The starting design is an antibody Fv set against a helical surface of a MarR-family DNA-binding transcriptional regulator from Pseudomonadaceae.

Target: MEAFFFGYQAFTAKADEMLARRGLSRVHQRILFFIARHPGLSVSELLGYLGVSKQALSIPLRQLMEMHLTQSVTAEDDKRKRLLGLTAEGAKLERALRREQVKLLQRAFDESGKHAVDGWLAVNKALSGTGHAAE

Starting design: VH: EVKLVESGGGLVKPGGSLKLSCTASGITLELYDISWVRQIPEKRLEWVASIDTFDEIDYPDSVKGRFTISRDNVRNILYLQMSSLRSEDTALYYCARGSSFSYWGQGTLVTVSS VL: DIVMTQAAFSNPVTLGTSASISCRSTKSLLDDDDYEYLYWYLQKPGQSPQLLIYQASKRFSGVPDRFSSSGSGTDFTLRISRVEAEDVGVYYCAQDYDIEVTFGGGTKLEIK

Backbone model:
């Protein structure tokens, strides 16, 4: 139990500091992440990935737009449809946050060896039921 | 035991093409950022391509548009497709694992000469 | 492009004494979150490079504690206390402040 808890704290610590310096939180990171992975994502699709209400999304998404980290464009085929994307600055931030978490993880993999990493993946797949570890 | 084994190097004329492979054992490539780094004989190291765990790819301007990095996660192989080769591409090409280049293969030599 | 500069040779040292190798970048490698994007590598004769130091000061797993790194921003120094014969080779600094990676030209450690 303690190993799982402290491992997660270590995994998130640097990204949380980077976010806090900018007045942002993990919900903002999750928004940036899903828009980065799915360019042209609709707000409805983003809600599906995040698993939150439209009300819970609206303030964080507006904050990101006001900071010029996200943008929306009108769909070519439907002028009522808004498609989400990252700005150059939003893409830079999303990648910087993810890069720090990935760097920590890859160093832990180096120190632990393949057998331990395979076991860690198997345990996380069992916990999640789907195997989401390698997003 | 981690092993990264590069292959596919050789002699090629300017303007030609060559495909390098890096076969990995003792690690699962899809869990790592993986890069190609080249070394001009007796001289400097130069990063030439990276692919991250989300399949985002980066190149320096010196090779952009001419080189393509890819990987086969099932076979655990990293590739570098090189085209429009120039004499300045002559180097020993390493694959290197991780964002910190924590392990390097032994390299495969590419010679571009008329 | 961030240019990393190293002298081609260190001052020759006697086995068992300390050596210092300098690296300078054209841009500060310290980000707004106090993270430093500097690495040190050793390439022994006839071998591939090996990672020694990451984040400017942290030793990679298996690297002896006689290796240490100091400096910040644009100026960095790798120090090797109690130099051993196995430490002979070329030392490279590198940076990945943004996505692009650049290396110094390498500094050859020489033994008297």

All structures and outcomes here come from computation, not from measurement. Numbering runs sequentially along each chain, without an antibody scheme. Binder residues are marked VH or VL, and unmarked residues are the target's.

The site is largely basic, and the Fv meets it with acids. VH D52, VH E56 and VH D58 gather around R95 and R98, VL D96 pairs with R99 and K103, and VL D33 pairs with R21. VH F54 rests against F33, R37 and R98, while VH L31 covers F109 and L121. VH D33 hydrogen-bonds to Q106, and VH R97 and VH S102 hold the acidic D110. Each mutant is built on and compared with the template, the best design so far.

## Mutant 1: both chains

VH F54→R + VH S99→T + VL Y35→N + VL D96→L leaves predicted binding about the same. VH R54 keeps the phenylalanine's packing partners and pairs with E94, but brings positive charge close to R37 and R98. VH T99 loses a backbone hydrogen bond to Q106, VL N35 exchanges packing for a hydrogen bond to E100, and VL L96 gives up both salt bridges while keeping its backbone bond to R99. Gains and losses may cancel, and the template stays.

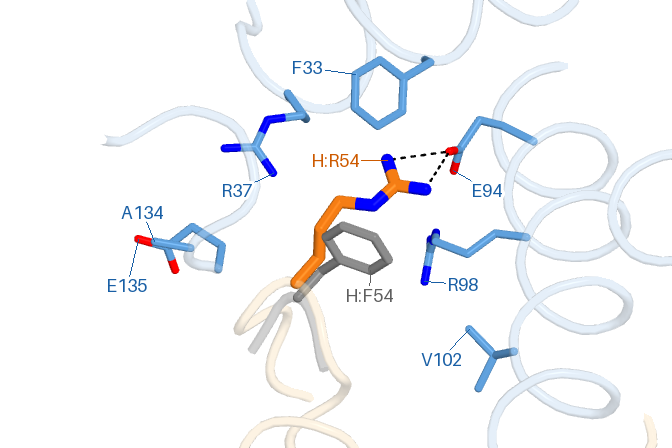
VH F54→R near target F33, R37, E94 and R98, with the old side chain gray, the new one orange and target residues blue. These views use one predicted model apiece and draw its polar contacts as dashes; a bond that most other predictions lack is treated as absent in the text.

## Mutant 2: CDR-L3

VL D96→Y is predicted to impair binding severely. The aspartate pairs with R99 and K103, whereas the mutant cannot be placed reliably on the target, leaving no new contacts to read. Leucine also removes the charge and is tolerated in mutant 1, albeit with other replacements, so the ring's bulk may be the greater problem.

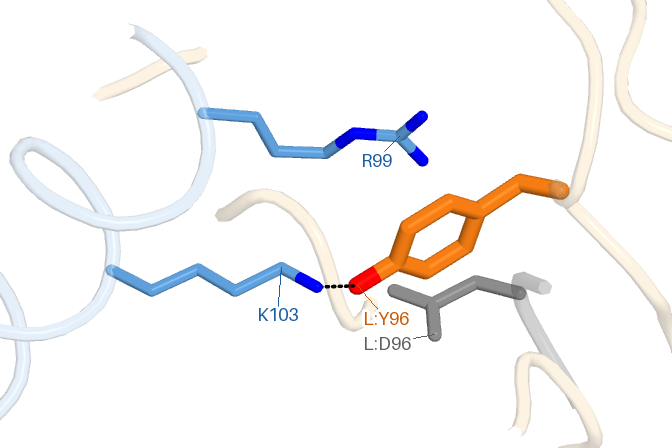
VL D96→Y with target R99 and K103.

## Mutant 3: CDR-H3

With VH S100→E, the modelled interface improves greatly. The serine only grazes R107. Glutamate lies along K103 and R107 and forms a salt bridge with the latter, probably because it has both the reach and the charge for this basic pair. This mutant becomes the template.

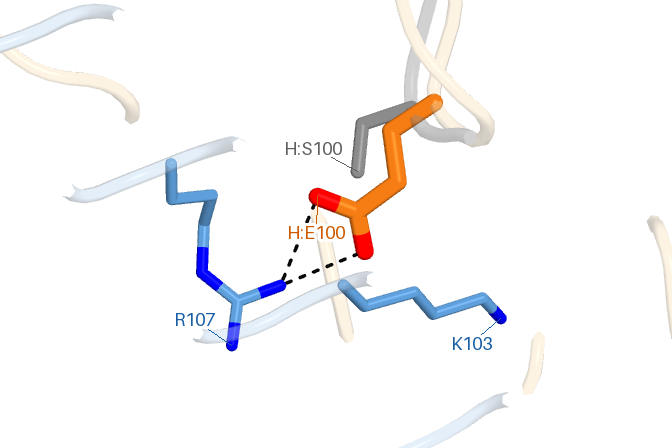
VH S100→E with target K103 and R107.

## Mutant 4: aromatic replacements

VH Y32→F + VH D58→W + VL D32→W + VL D33→F is expected to be a much weaker binder. VH F32 lacks the hydroxyl that bonds to D110, and VH W58 loses the R95 salt bridge without finding a stable partner. VL W32 trades a backbone bond to R21 for contacts with R22, L69, E89 and L93. VL F33 lies against M18, K92, L93 and A96 but forfeits salt bridges to R21 and R22. The new packing apparently cannot repay the lost polar contacts, though no single replacement can be blamed.

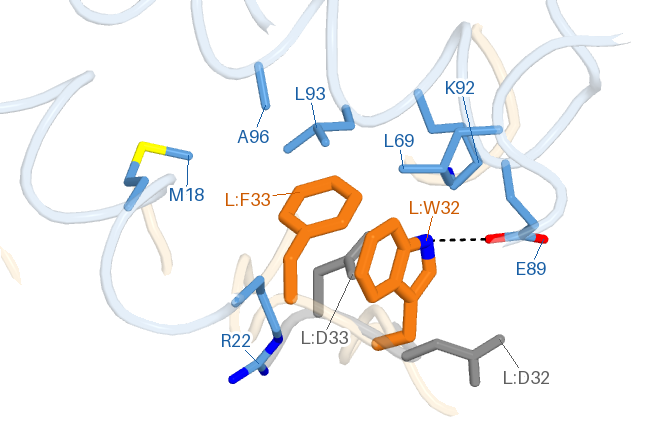
VL D33→F and VL D32→W near target M18, R22, E89 and L93, with the old binder laid onto the new pose.

## Mutant 5: CDR-L3

VL D98→E is computed to be roughly neutral. The aspartate has little contact with R99, while glutamate makes a backbone hydrogen bond to it and a salt bridge to K92. Elsewhere, VH D33 gains a backbone bond to Q106 and VH R97 loses its packing against D110. An extra ion pair need not give a net gain, and the replacement is not kept.

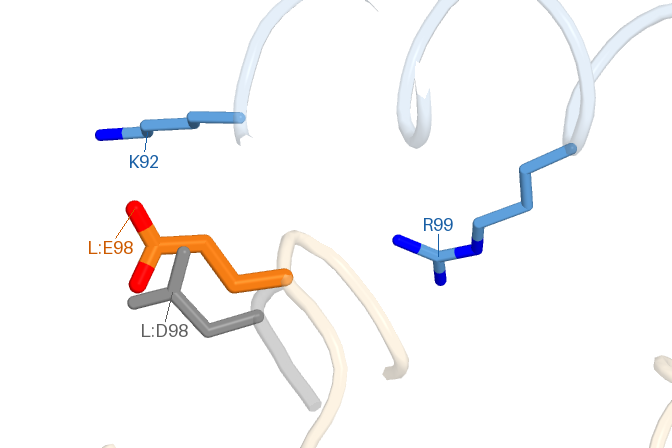
VL D98→E with target K92 and R99.

## Mutant 6: CDR-H3

After VH G98→V, predicted binding is far weaker. Glycine lies just within reach of Q106, and valine makes no lasting target contact. The effects appear nearby: VH D33 and VH S99 lose hydrogen bonds to Q106, although VH E100 gains a salt bridge to K103 and VH F101 meets Q106 and R107. A branched side chain probably forces the loop to sit differently.

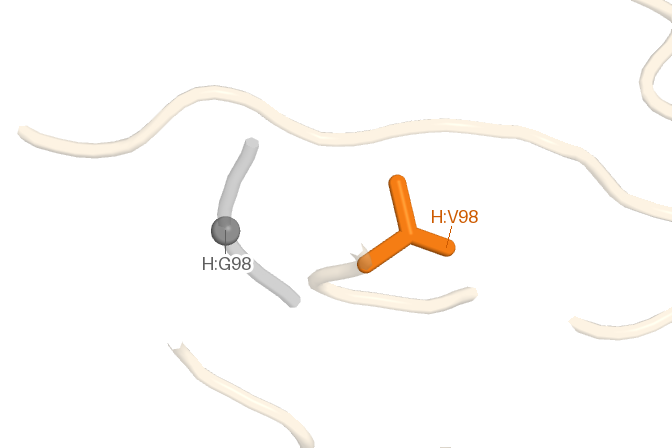
VH G98→V, with the old binder laid onto the new pose and no target residue close enough to draw.

## Mutant 7: CDR-L1

VL Y35→N is predicted to improve binding. In the template, tyrosine leans on K14. Asparagine rests against the target's E100 instead, and backbone hydrogen bonds form from VL D33 to K14 and from VH D33 to Q106. The smaller side chain may let the loop settle more closely. In mutant 1, the accompanying replacements or the earlier template may mask this benefit. The replacement is carried forward.

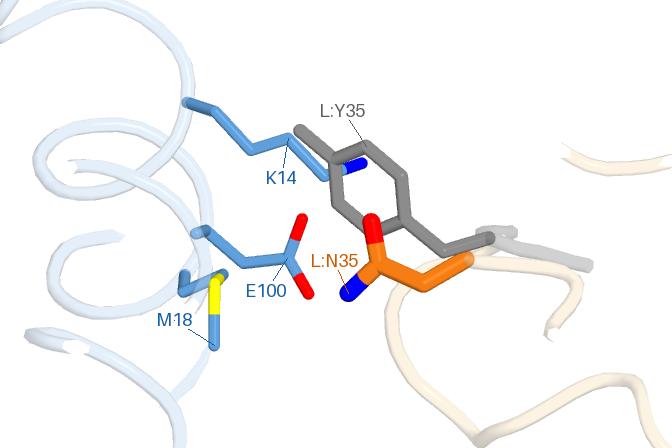
VL Y35→N with target K14, M18 and E100.

## Mutant 8: both chains

The modelled interface deteriorates sharply with VH D52→T + VH R97→Y + VL Y37→M + VL Y39→F. Each replacement removes a polar link. The VH pair loses salt bridges to R98 and D110, and the VL pair loses hydrogen bonds to the target's E100 and K103. VH D33 also lets go of Q106. The losses probably add up, but their shares cannot be separated.

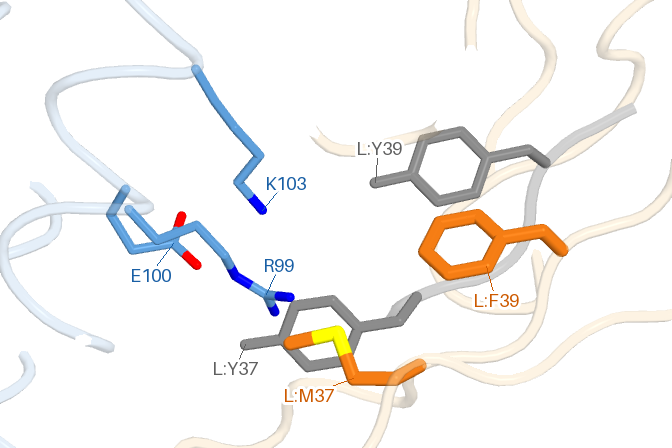
VL Y37→M and VL Y39→F with target R99, E100 and K103.

## Mutant 9: both chains

VH G26→Q + VH E56→F + VH S102→D + VL N35→E is computed to be unfavorable. VH Q26, like the glycine, hardly reaches K114. VH F56 exchanges salt bridges to R95 and R98 for packing around F33 and R37. VH D102 bonds to Q106 instead of D110, and VL E35 pairs with K103, but these new acids sit near the target's D110 and E100, respectively. Repulsion may contribute, as may the loss of VH D33's hold on Q106. New links from CDR-H1 to D118 and K125 do not make up the difference.

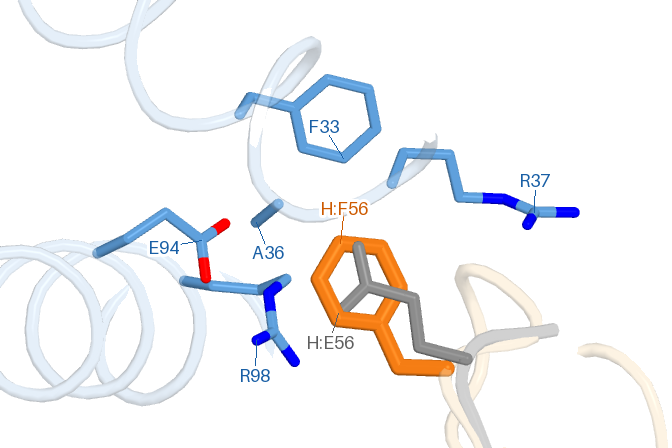
VH E56→F near target F33, A36, R37 and R98, with the old binder laid onto the new pose.

## Mutant 10: both chains

VH L31→V + VH F54→Y + VL Y37→H + VL F60→Y is expected to be a stronger binder. VH V31 touches V117 and L121 as well as F109, the leucine's only packing partner in the template. VH Y54 keeps the same neighbors, and VL Y60 adds a hydrogen bond to its packing against D110. VL H37 largely withdraws from the target's R99 and E100. Elsewhere, VH T28 gains hydrogen bonds to K114 and D118, and VH Y32 gains one to the D110 backbone. A closer fit from F109 to L121 is a plausible cause, but the credit belongs to the set. All four enter the template.

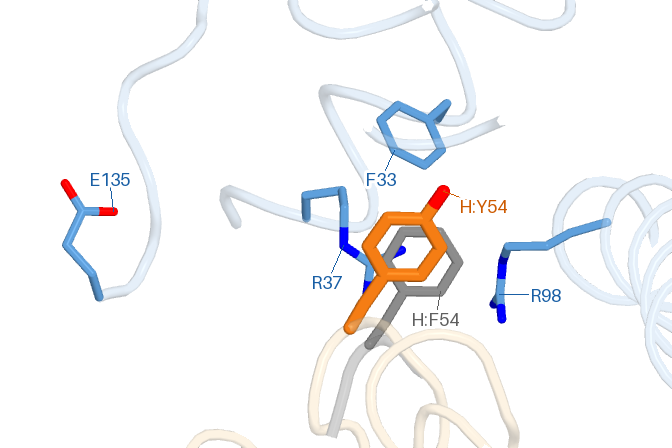
VH F54→Y with target F33, R37 and R98.

## Mutant 11: both chains

Predicted binding is weaker for VH Y54→R + VH S102→G + VL N35→P + VL D98→E. VH R54 loses the ring's contacts with F33 and R98 and lies against the similarly charged R37. VH G102 drops the hydrogen bond to D110, and VL P35 touches K14 without the asparagine's hydrogen bond. VL E98 adds a backbone bond to R99, but salt bridges from VH D52 to R98 and from VL D34 to R21 disappear. Since VL D98→E alone is neutral in mutant 5, the other three are likelier causes.

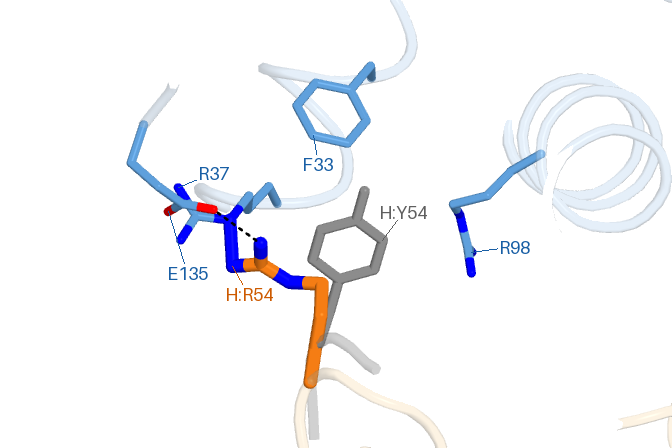
VH Y54→R with target F33, R37 and R98.

## Mutant 12: CDR-H2

VH T53→I leaves the modelled interface essentially as good as before. Threonine brushes Q106, and isoleucine only skims V102 and Q106. The position seems too peripheral for added hydrophobic surface to matter, and threonine stays.

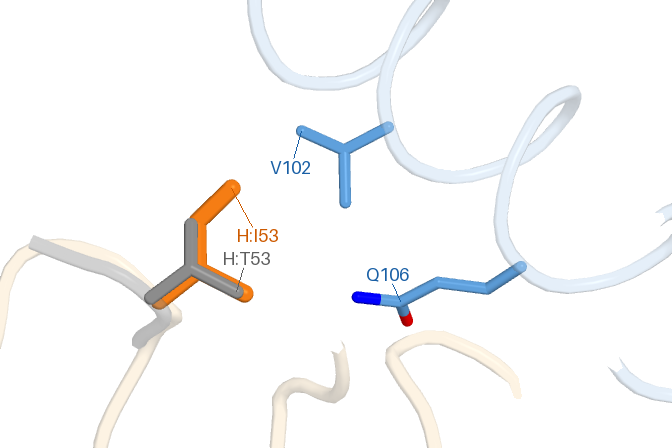
VH T53→I with target V102 and Q106.

## Mutant 13: CDR-H3

For VH S99→A, predicted binding hardly changes. Both residues make a backbone hydrogen bond to Q106, which suggests that the serine hydroxyl is dispensable. The template is retained.

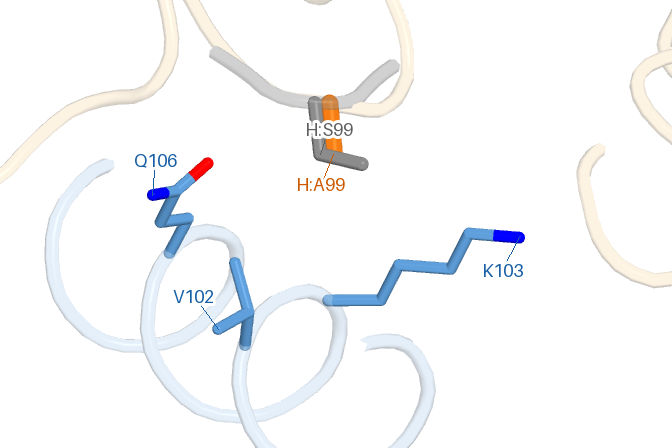
VH S99→A with target V102, K103 and Q106.

## Mutant 14: CDR-H3

VH F101→L is expected to bind about as well as the template. Neither side chain keeps a persistent contact with the target, which probably explains the tolerance. VL D98 gains a backbone bond to R99 without evident benefit, and the replacement is not adopted.

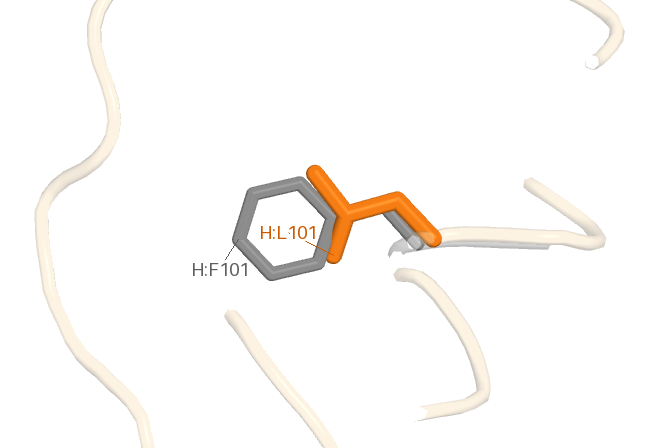
VH F101→L, with no target residue close enough to draw.

## The resulting design and what the target favors

The best design overall is mutant 10, with a confidently modelled interface and far stronger predicted binding than the start. It carries VH L31→V + VH F54→Y + VH S100→E + VL Y35→N + VL Y37→H + VL F60→Y.

Final design: VH: EVKLVESGGGLVKPGGSLKLSCTASGITLEVYDISWVRQIPEKRLEWVASIDTYDEIDYPDSVKGRFTISRDNVRNILYLQMSSLRSEDTALYYCARGSEFSYWGQGTLVTVSS VL: DIVMTQAAFSNPVTLGTSASISCRSTKSLLDDDDNEHLYWYLQKPGQSPQLLIYQASKRYSGVPDRFSSSGSGTDFTLRISRVEAEDVGVYYCAQDYDIEVTFGGGTKLEIK

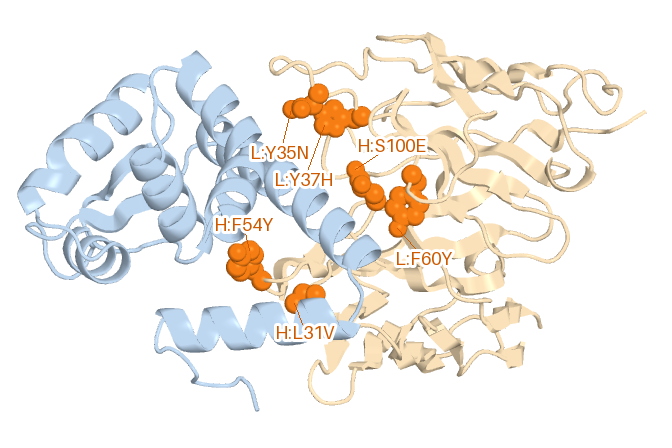
The whole final complex, with the target pale blue, the binder pale orange and side chains that differ from the start as orange spheres.

The predictions favor acids placed against the target's basic residues. The clearest case is VH E100 beside K103 and R107. The final model also pairs VH D52 and VH E56 with R98, VL D33 with R21 and R22, and VL D96 with R99 and K103, though the individual worth of these pairs is less certain. Near the target's E100, the small, neutral VL N35 is preferred to tyrosine.

Around D110, the predictions favor a positive charge at VH R97 and hydroxyls at VH Y32, VH S102 and VL Y60. Packing comes from a compact hydrophobic residue at VH 31, against F109, V117 and L121, and an aromatic ring at VH 54, against F33, R37 and R98. These preferences rest on combined replacements. VH G98 and the hydrogen bond from VH D33 to Q106 look worth preserving, since every mutant seen to lose that bond has weaker predicted binding.

The predictions argue against valine at VH 98, tyrosine at VL 96 and wholesale exchange of polar contacts for hydrophobic ones. More tentatively, they discourage new acids beside the target's E100 and D110. VH 53, VH 99 and VH 101 tolerate the modest replacements tried but gain nothing from them.